# Reading an antibody–glutaredoxin interface through its substitutions

The target is a glutaredoxin from a Eubacteriaceae bacterium: MKKVTIYSADACPWCVRAKRLMDANDIKYDEIKLEFDSKEFDELVERTKMQTVPQIFFGDELIGGFPELQAIVDQGKFEEMIK

The starting binder is an antibody Fv: VH: DVQLQESGPSLVKPSQTLSLTCSVTGDSITLNRWSWIRKFPGNRLEYMGYVDPYGYAYYNPSLKSRISITRDTSKNQYYLDLNSVTTEDTATYYCANHRLNYWGQGTLVTVSA VL: DIVLTQSPATLSVTPGNSVSLSCRASQSVSNNLHWYQQKSHESPRLLIKYISTRVSGIPSRFSGSGSGTDFTLSINSVETEDFGMYFCQQGKQLPKTFGGGTKLEIK

H: and L: mark the antibody's heavy and light chains, and target residues have no prefix. Numbering is sequential along each chain. The structures and binding effects below may be plausible, but all are computed, not measured.

The site centres on an acidic loop, E35, F36, D37 and S38, which leads into a helix carrying K39, D42, V45 and E46. In the starting model, CDR-H3 and the light chain meet this stretch, while CDR-H1 and CDR-H2 reach across to Q51, T52 and W14. Each mutant is compared with its parent, the best design up to that point.

## H:L31M

H:L31 in CDR-H1 only grazes Q51 and T52. With methionine in its place, predicted binding is essentially unchanged, and the parent stays. The mutant's pose is too uncertain to interpret, though exchanging similar hydrophobic residues at the rim might be expected to matter little.

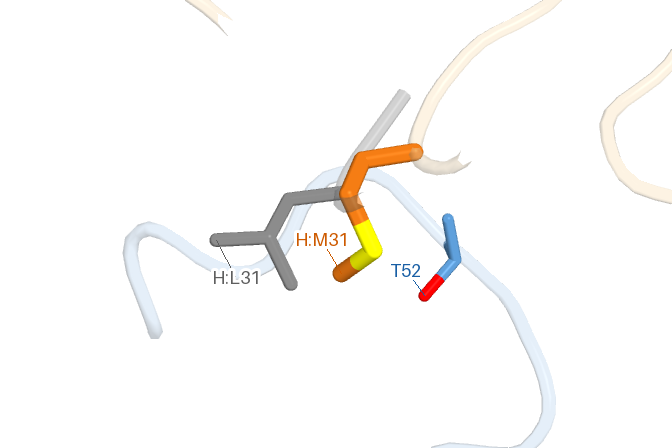
H:L31M beside T52, with the old side chain in gray, the new one in orange and the target in blue. Dashes in these pictures mark polar contacts in a single prediction; the description keeps to bonds found in a majority of the models.

## L:G91S

L:G91 in CDR-L3 lies just within reach of D37, and serine adds a small polar side chain. The mutant ranks about the same and is not kept. There is no reliable structure to say whether the hydroxyl finds a partner.

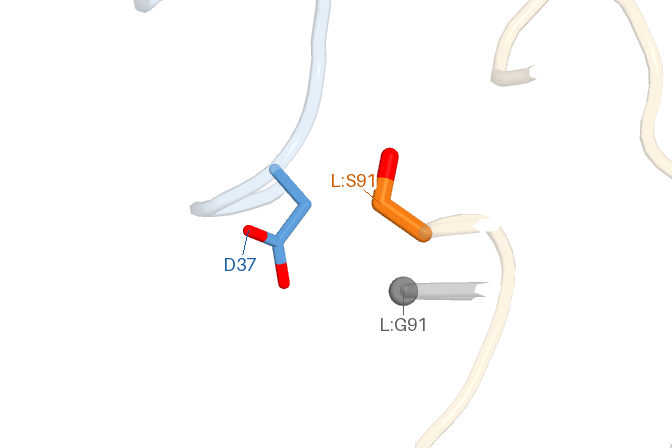
L:G91S next to target D37.

## H:Y54I

The ring of H:Y54 in CDR-H2 rests against W14. Changing it to isoleucine leaves predicted binding about where it was, so tyrosine stays. Isoleucine only brushes W14. Elsewhere, L:K49 gains a salt bridge to D42, and L:Y50 trades its hydrogen bond to D42 for one to the D37 backbone. These gains and losses may cancel.

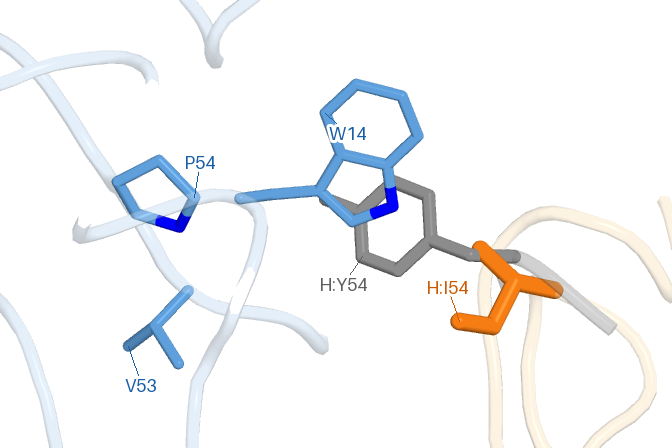
H:Y54I with target W14, V53 and P54.

## L:Y50T

L:Y50 in CDR-L2 lies across S38, K39 and D42, hydrogen bonding to D42 and to the backbone of S38 and K39. The threonine mutant ranks worse and is dropped. Its contacts are uncertain, but threonine, despite keeping a hydroxyl, is probably too short to cover the start of the helix as the ring does.

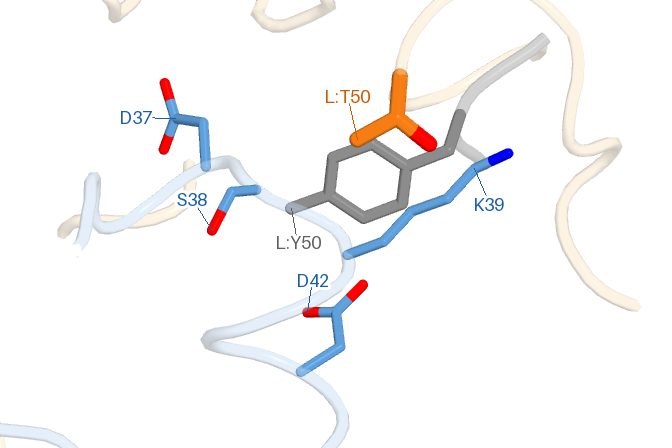
L:Y50T against target D37, S38, K39 and D42.

## L:N32V

L:N32 in CDR-L1 hydrogen bonds to the backbone of D37, which a valine side chain cannot do. The substitution is predicted to boost binding, and this mutant becomes the parent.

Valine itself makes only glancing contact with D37, and L:Y50 loses its hydrogen bond to D42. However, H:L31 now packs against T52, and H:Y54 against C12 and P13. The benefit may therefore come from a small change in how the whole Fv sits.

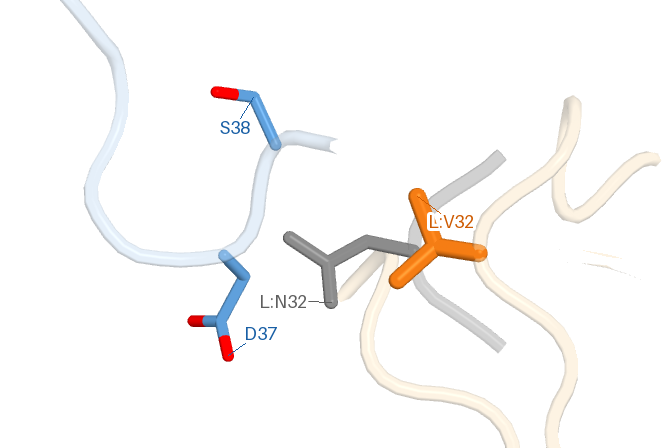
L:N32V near target D37 and S38.

## L:G91L

Here L:G91, at the edge of D37, becomes leucine. Predicted binding is sharply reduced, and glycine stays. No dependable pose emerges. Since serine was tolerated in the earlier parent, a reasonable inference is that a small side chain fits but a bulky, nonpolar one crowds the aspartate.

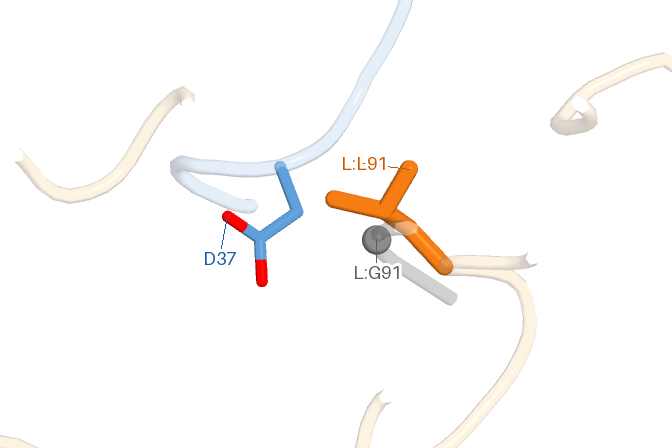
L:G91L next to target D37.

## H:R33F with L:T53L

H:R33 in CDR-H1 leans on F36, while L:T53 in CDR-L2 skims K39. With phenylalanine and leucine in their respective places, the mutant ranks far worse and is discarded. It cannot be placed on the target with confidence. Both substitutions replace polar groups with hydrophobic ones, and this mutant alone cannot apportion the loss.

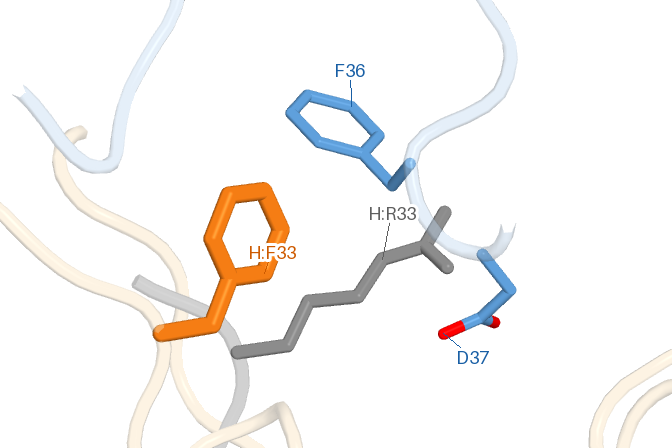
The H:R33F substitution with target F36 and D37.

## H:R99E

H:R99 in CDR-H3 forms a salt bridge with D42 and a hydrogen bond to the F36 backbone. Reversing its charge is predicted to diminish binding greatly, so arginine is retained. The new geometry is unresolved, but glutamate would forfeit the salt bridge and probably be repelled by the acidic helix.

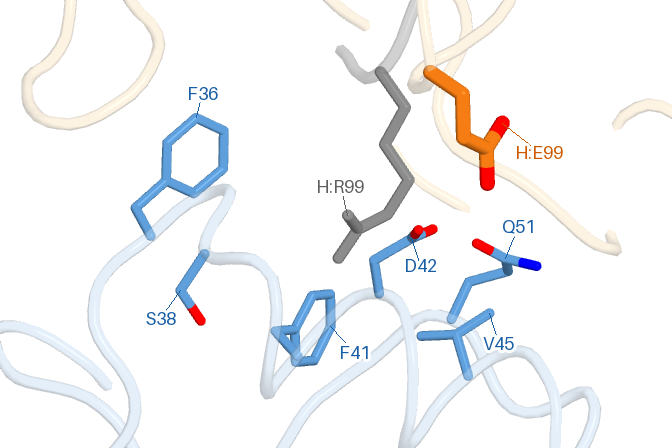
H:R99E among target F36, S38, F41, D42, V45 and Q51.

## L:K49T

L:K49 is a framework residue, which in the current parent packs against D42 and forms salt bridges with D42 and E46. When it becomes threonine, the modelled interface deteriorates badly, and the parent stands. Without a trustworthy pose, the likeliest explanation is that a short, neutral side chain can neither reach these carboxylates nor offset their charge.

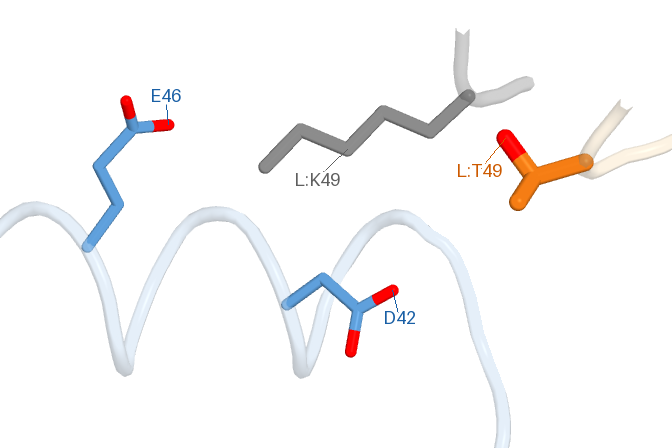
L:K49T opposite target D42 and E46.

## H:Y54L with L:K49P

Leucine replaces H:Y54, now resting on C12 and P13, and proline replaces L:K49, the partner of D42 and E46. This pair ranks far worse and is not carried forward. Its binding mode is unclear. Losing the lysine could be enough, as L:K49T suggests, and proline may also strain the framework. The leucine's effect cannot be separated out.

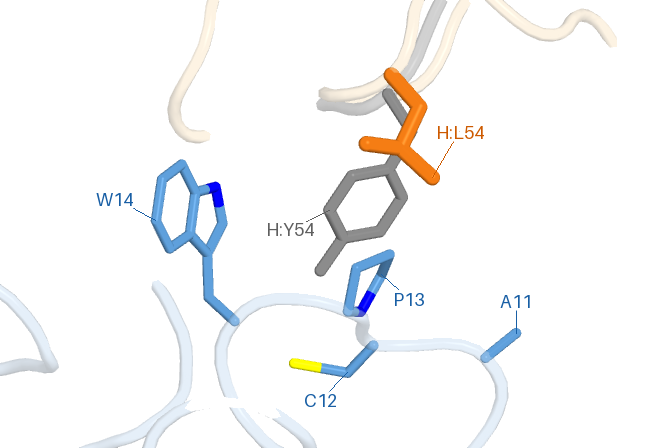
H:Y54L laid onto the parent's pose, with target A11, C12, P13 and W14.

## H:H98Y with L:Y50N

H:H98 in CDR-H3 hydrogen bonds to D37. L:Y50 now covers D37, S38, K39 and D42, with hydrogen bonds to the backbone of D37 and S38. Changing them to tyrosine and asparagine, respectively, greatly reduces predicted binding, and neither change is kept. The model offers no firm arrangement, and either substitution could disturb the hold on the D37 loop.

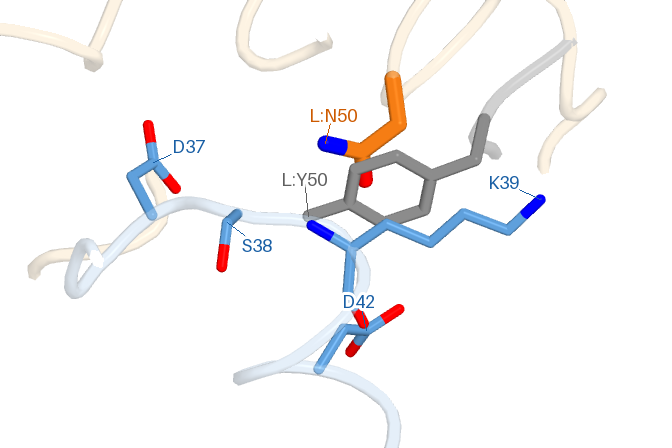
The L:Y50N substitution of this pair, with target D37, S38, K39 and D42.

## L:Y50N

This time asparagine replaces the L:Y50 ring over the loop and helix while H:H98 is left alone. The mutant again ranks far worse than the parent, which stays. L:Y50N is thus sufficient for a large loss, although that does not show H:H98Y to be harmless. The new contacts are unknown, but both the threonine and asparagine results suggest that a small polar group cannot stand in for tyrosine's broad surface.

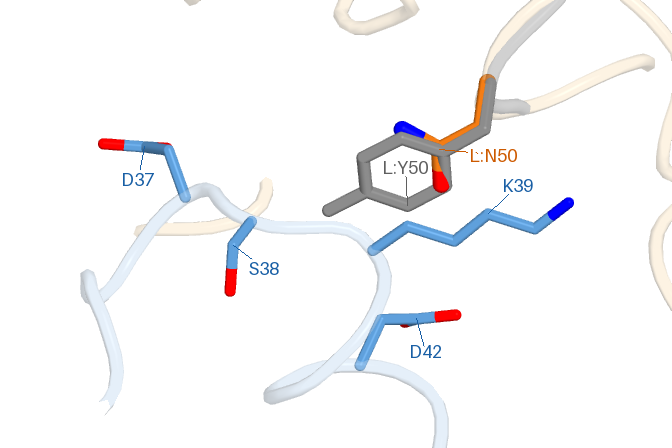
L:Y50N laid onto the parent's pose, with target D37, S38, K39 and D42.

## H:P53E

H:P53 in CDR-H2 touched T52 in the starting design but has no persistent contact in the current parent. With glutamate here, the modelled interface improves, and the mutant becomes the parent.

H:E53 packs against T52 and H:N32 regains its contact with Q51, while the packing of H:L31 on T52 and of H:Y54 on C12 is lost. The glutamate forms no salt bridge, so its reach, or a loop freed from proline's constraint, may matter more than its charge.

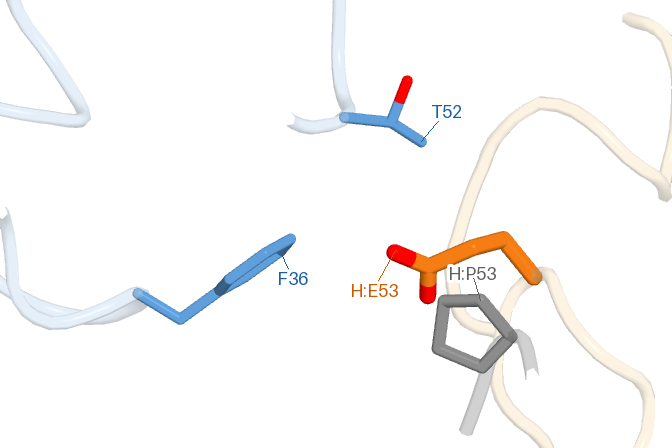
H:P53E with target F36 and T52.

## H:L31K with H:Y56N

H:L31, once more just brushing Q51 and T52, becomes lysine. H:Y56 in CDR-H2, which has no lasting contact with the target, becomes asparagine. Predicted binding is improved, and both substitutions pass into the new parent. Lysine touches the same residues just as lightly, and asparagine also finds no steady partner. The contacts do not explain the gain, and neither substitution can be credited alone.

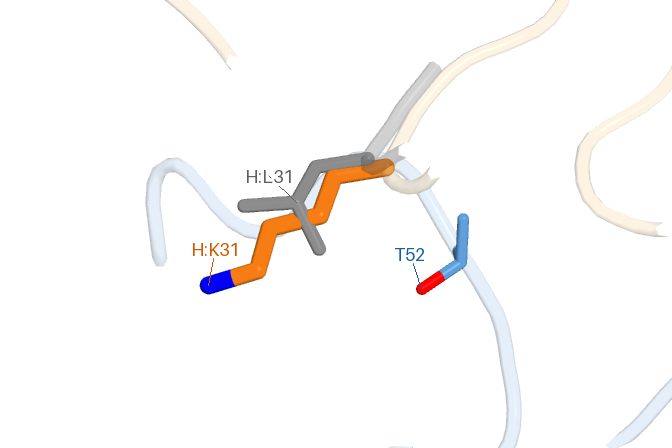
The H:L31K substitution beside target T52.

## H:R33S with H:Y54D

H:R33 lies against F36, and H:Y54 against P13 and W14. Shortening them to serine and aspartate is predicted to diminish binding, so the parent is retained. Serine loses touch with F36, aspartate hydrogen bonds to W14, and L:K92 picks up a salt bridge to E35. These polar contacts apparently fail to repay the lost packing, though which position costs more remains open.

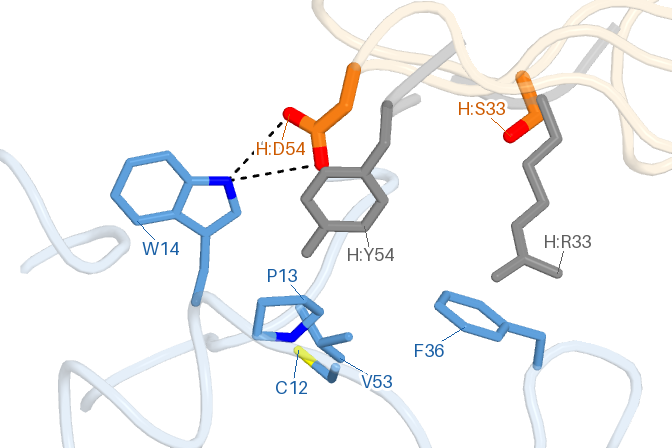
H:R33S and H:Y54D with target C12, P13, W14, F36 and V53.

## H:E53Y

H:E53, which packs against T52, is exchanged for tyrosine. The mutant ranks worse, and glutamate stays. Yet tyrosine keeps the T52 contact, adds packing on F36 and hydrogen bonds to the backbone of target V53. The contacts do not account for the loss; fitting in the large ring may carry a cost they do not reveal.

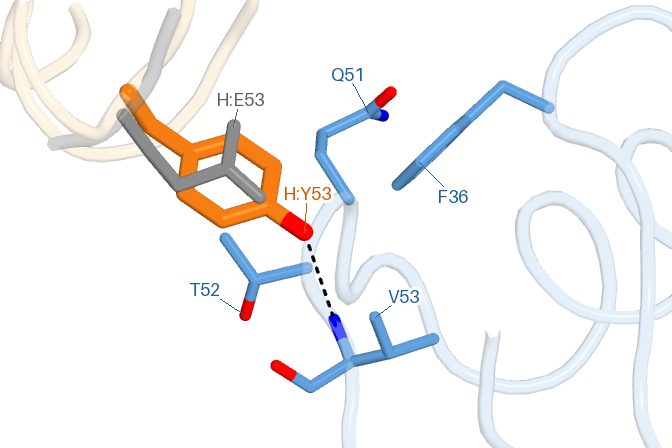
H:E53Y among target F36, Q51, T52 and V53.

## L:T53D

L:T53 makes marginal contact with K39, and aspartate puts a negative charge beside that lysine. Predicted binding is effectively unchanged, and the substitution is not adopted. A salt bridge to K39 does form. At the edge of an interface, such a pair may gain little more than it costs to draw the charges away from water.

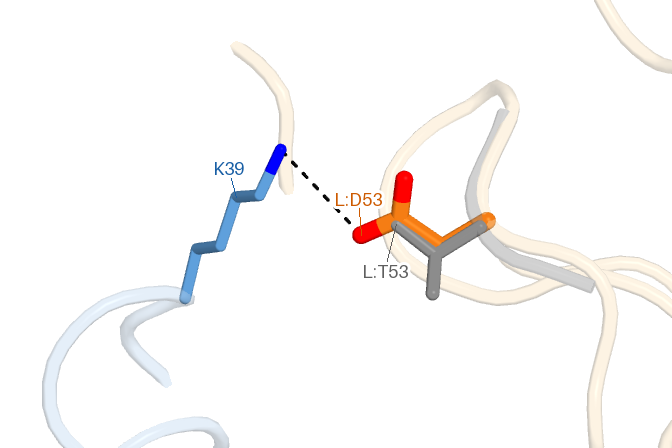
L:T53D beside target K39.

## H:R33F

Phenylalanine now replaces H:R33, the neighbour of F36, with no accompanying substitution. Predicted binding is reduced, and arginine stays. The new ring still packs against F36, so that contact alone seems insufficient. Arginine's flexibility, or its positive charge near an acidic loop, may be what is missing. The earlier pairing with L:T53L lost more, but it had a different parent, so the difference cannot be assigned firmly to the leucine.

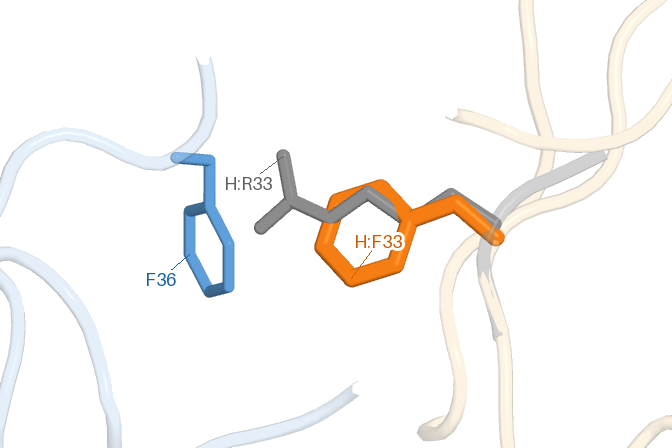
H:R33F against target F36.

## The resulting design

The best design carries L:N32V, H:P53E, H:L31K and H:Y56N: VH: DVQLQESGPSLVKPSQTLSLTCSVTGDSITKNRWSWIRKFPGNRLEYMGYVDEYGNAYYNPSLKSRISITRDTSKNQYYLDLNSVTTEDTATYYCANHRLNYWGQGTLVTVSA VL: DIVLTQSPATLSVTPGNSVSLSCRASQSVSNVLHWYQQKSHESPRLLIKYISTRVSGIPSRFSGSGSGTDFTLSINSVETEDFGMYFCQQGKQLPKTFGGGTKLEIK

It ranks far better than the starting Fv, and its interface is predicted with moderate confidence.

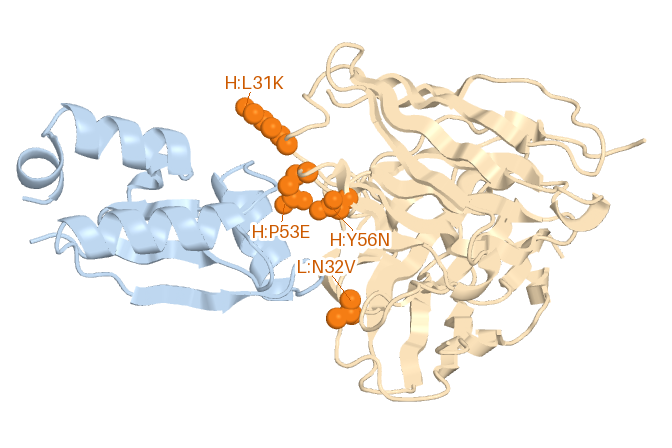
The final complex, with the target in pale blue, the binder in pale orange and the side chains that differ from the start as orange spheres.

## What this target wants from a binder

The predictions favor long, positively charged side chains facing the acidic helix. H:R99 and the framework residue L:K49 both pair with D42 and E46 in the final model. They also favor tyrosine at L:50, spanning D37, S38, K39 and D42 and bonding to the loop backbone. H:H98 and L:K96 hold D37, although neither was substituted on its own.

Beside this core, arginine is preferred to phenylalanine at H:33 against F36. H:Y54 covers P13 and W14, though isoleucine was tolerated there in the starting design. The predicted gains come from around the core: valine at L:32, glutamate at H:53 against T52, and H:K31 together with H:N56.

The models argue against reversing the charge at H:99, removing it at L:49, shrinking L:Y50, placing a bulky residue at L:91 or using tyrosine at H:53. They also give little reason to chase contacts for their own sake, since an added hydrogen bond or salt bridge can leave predicted binding no better, or even worse.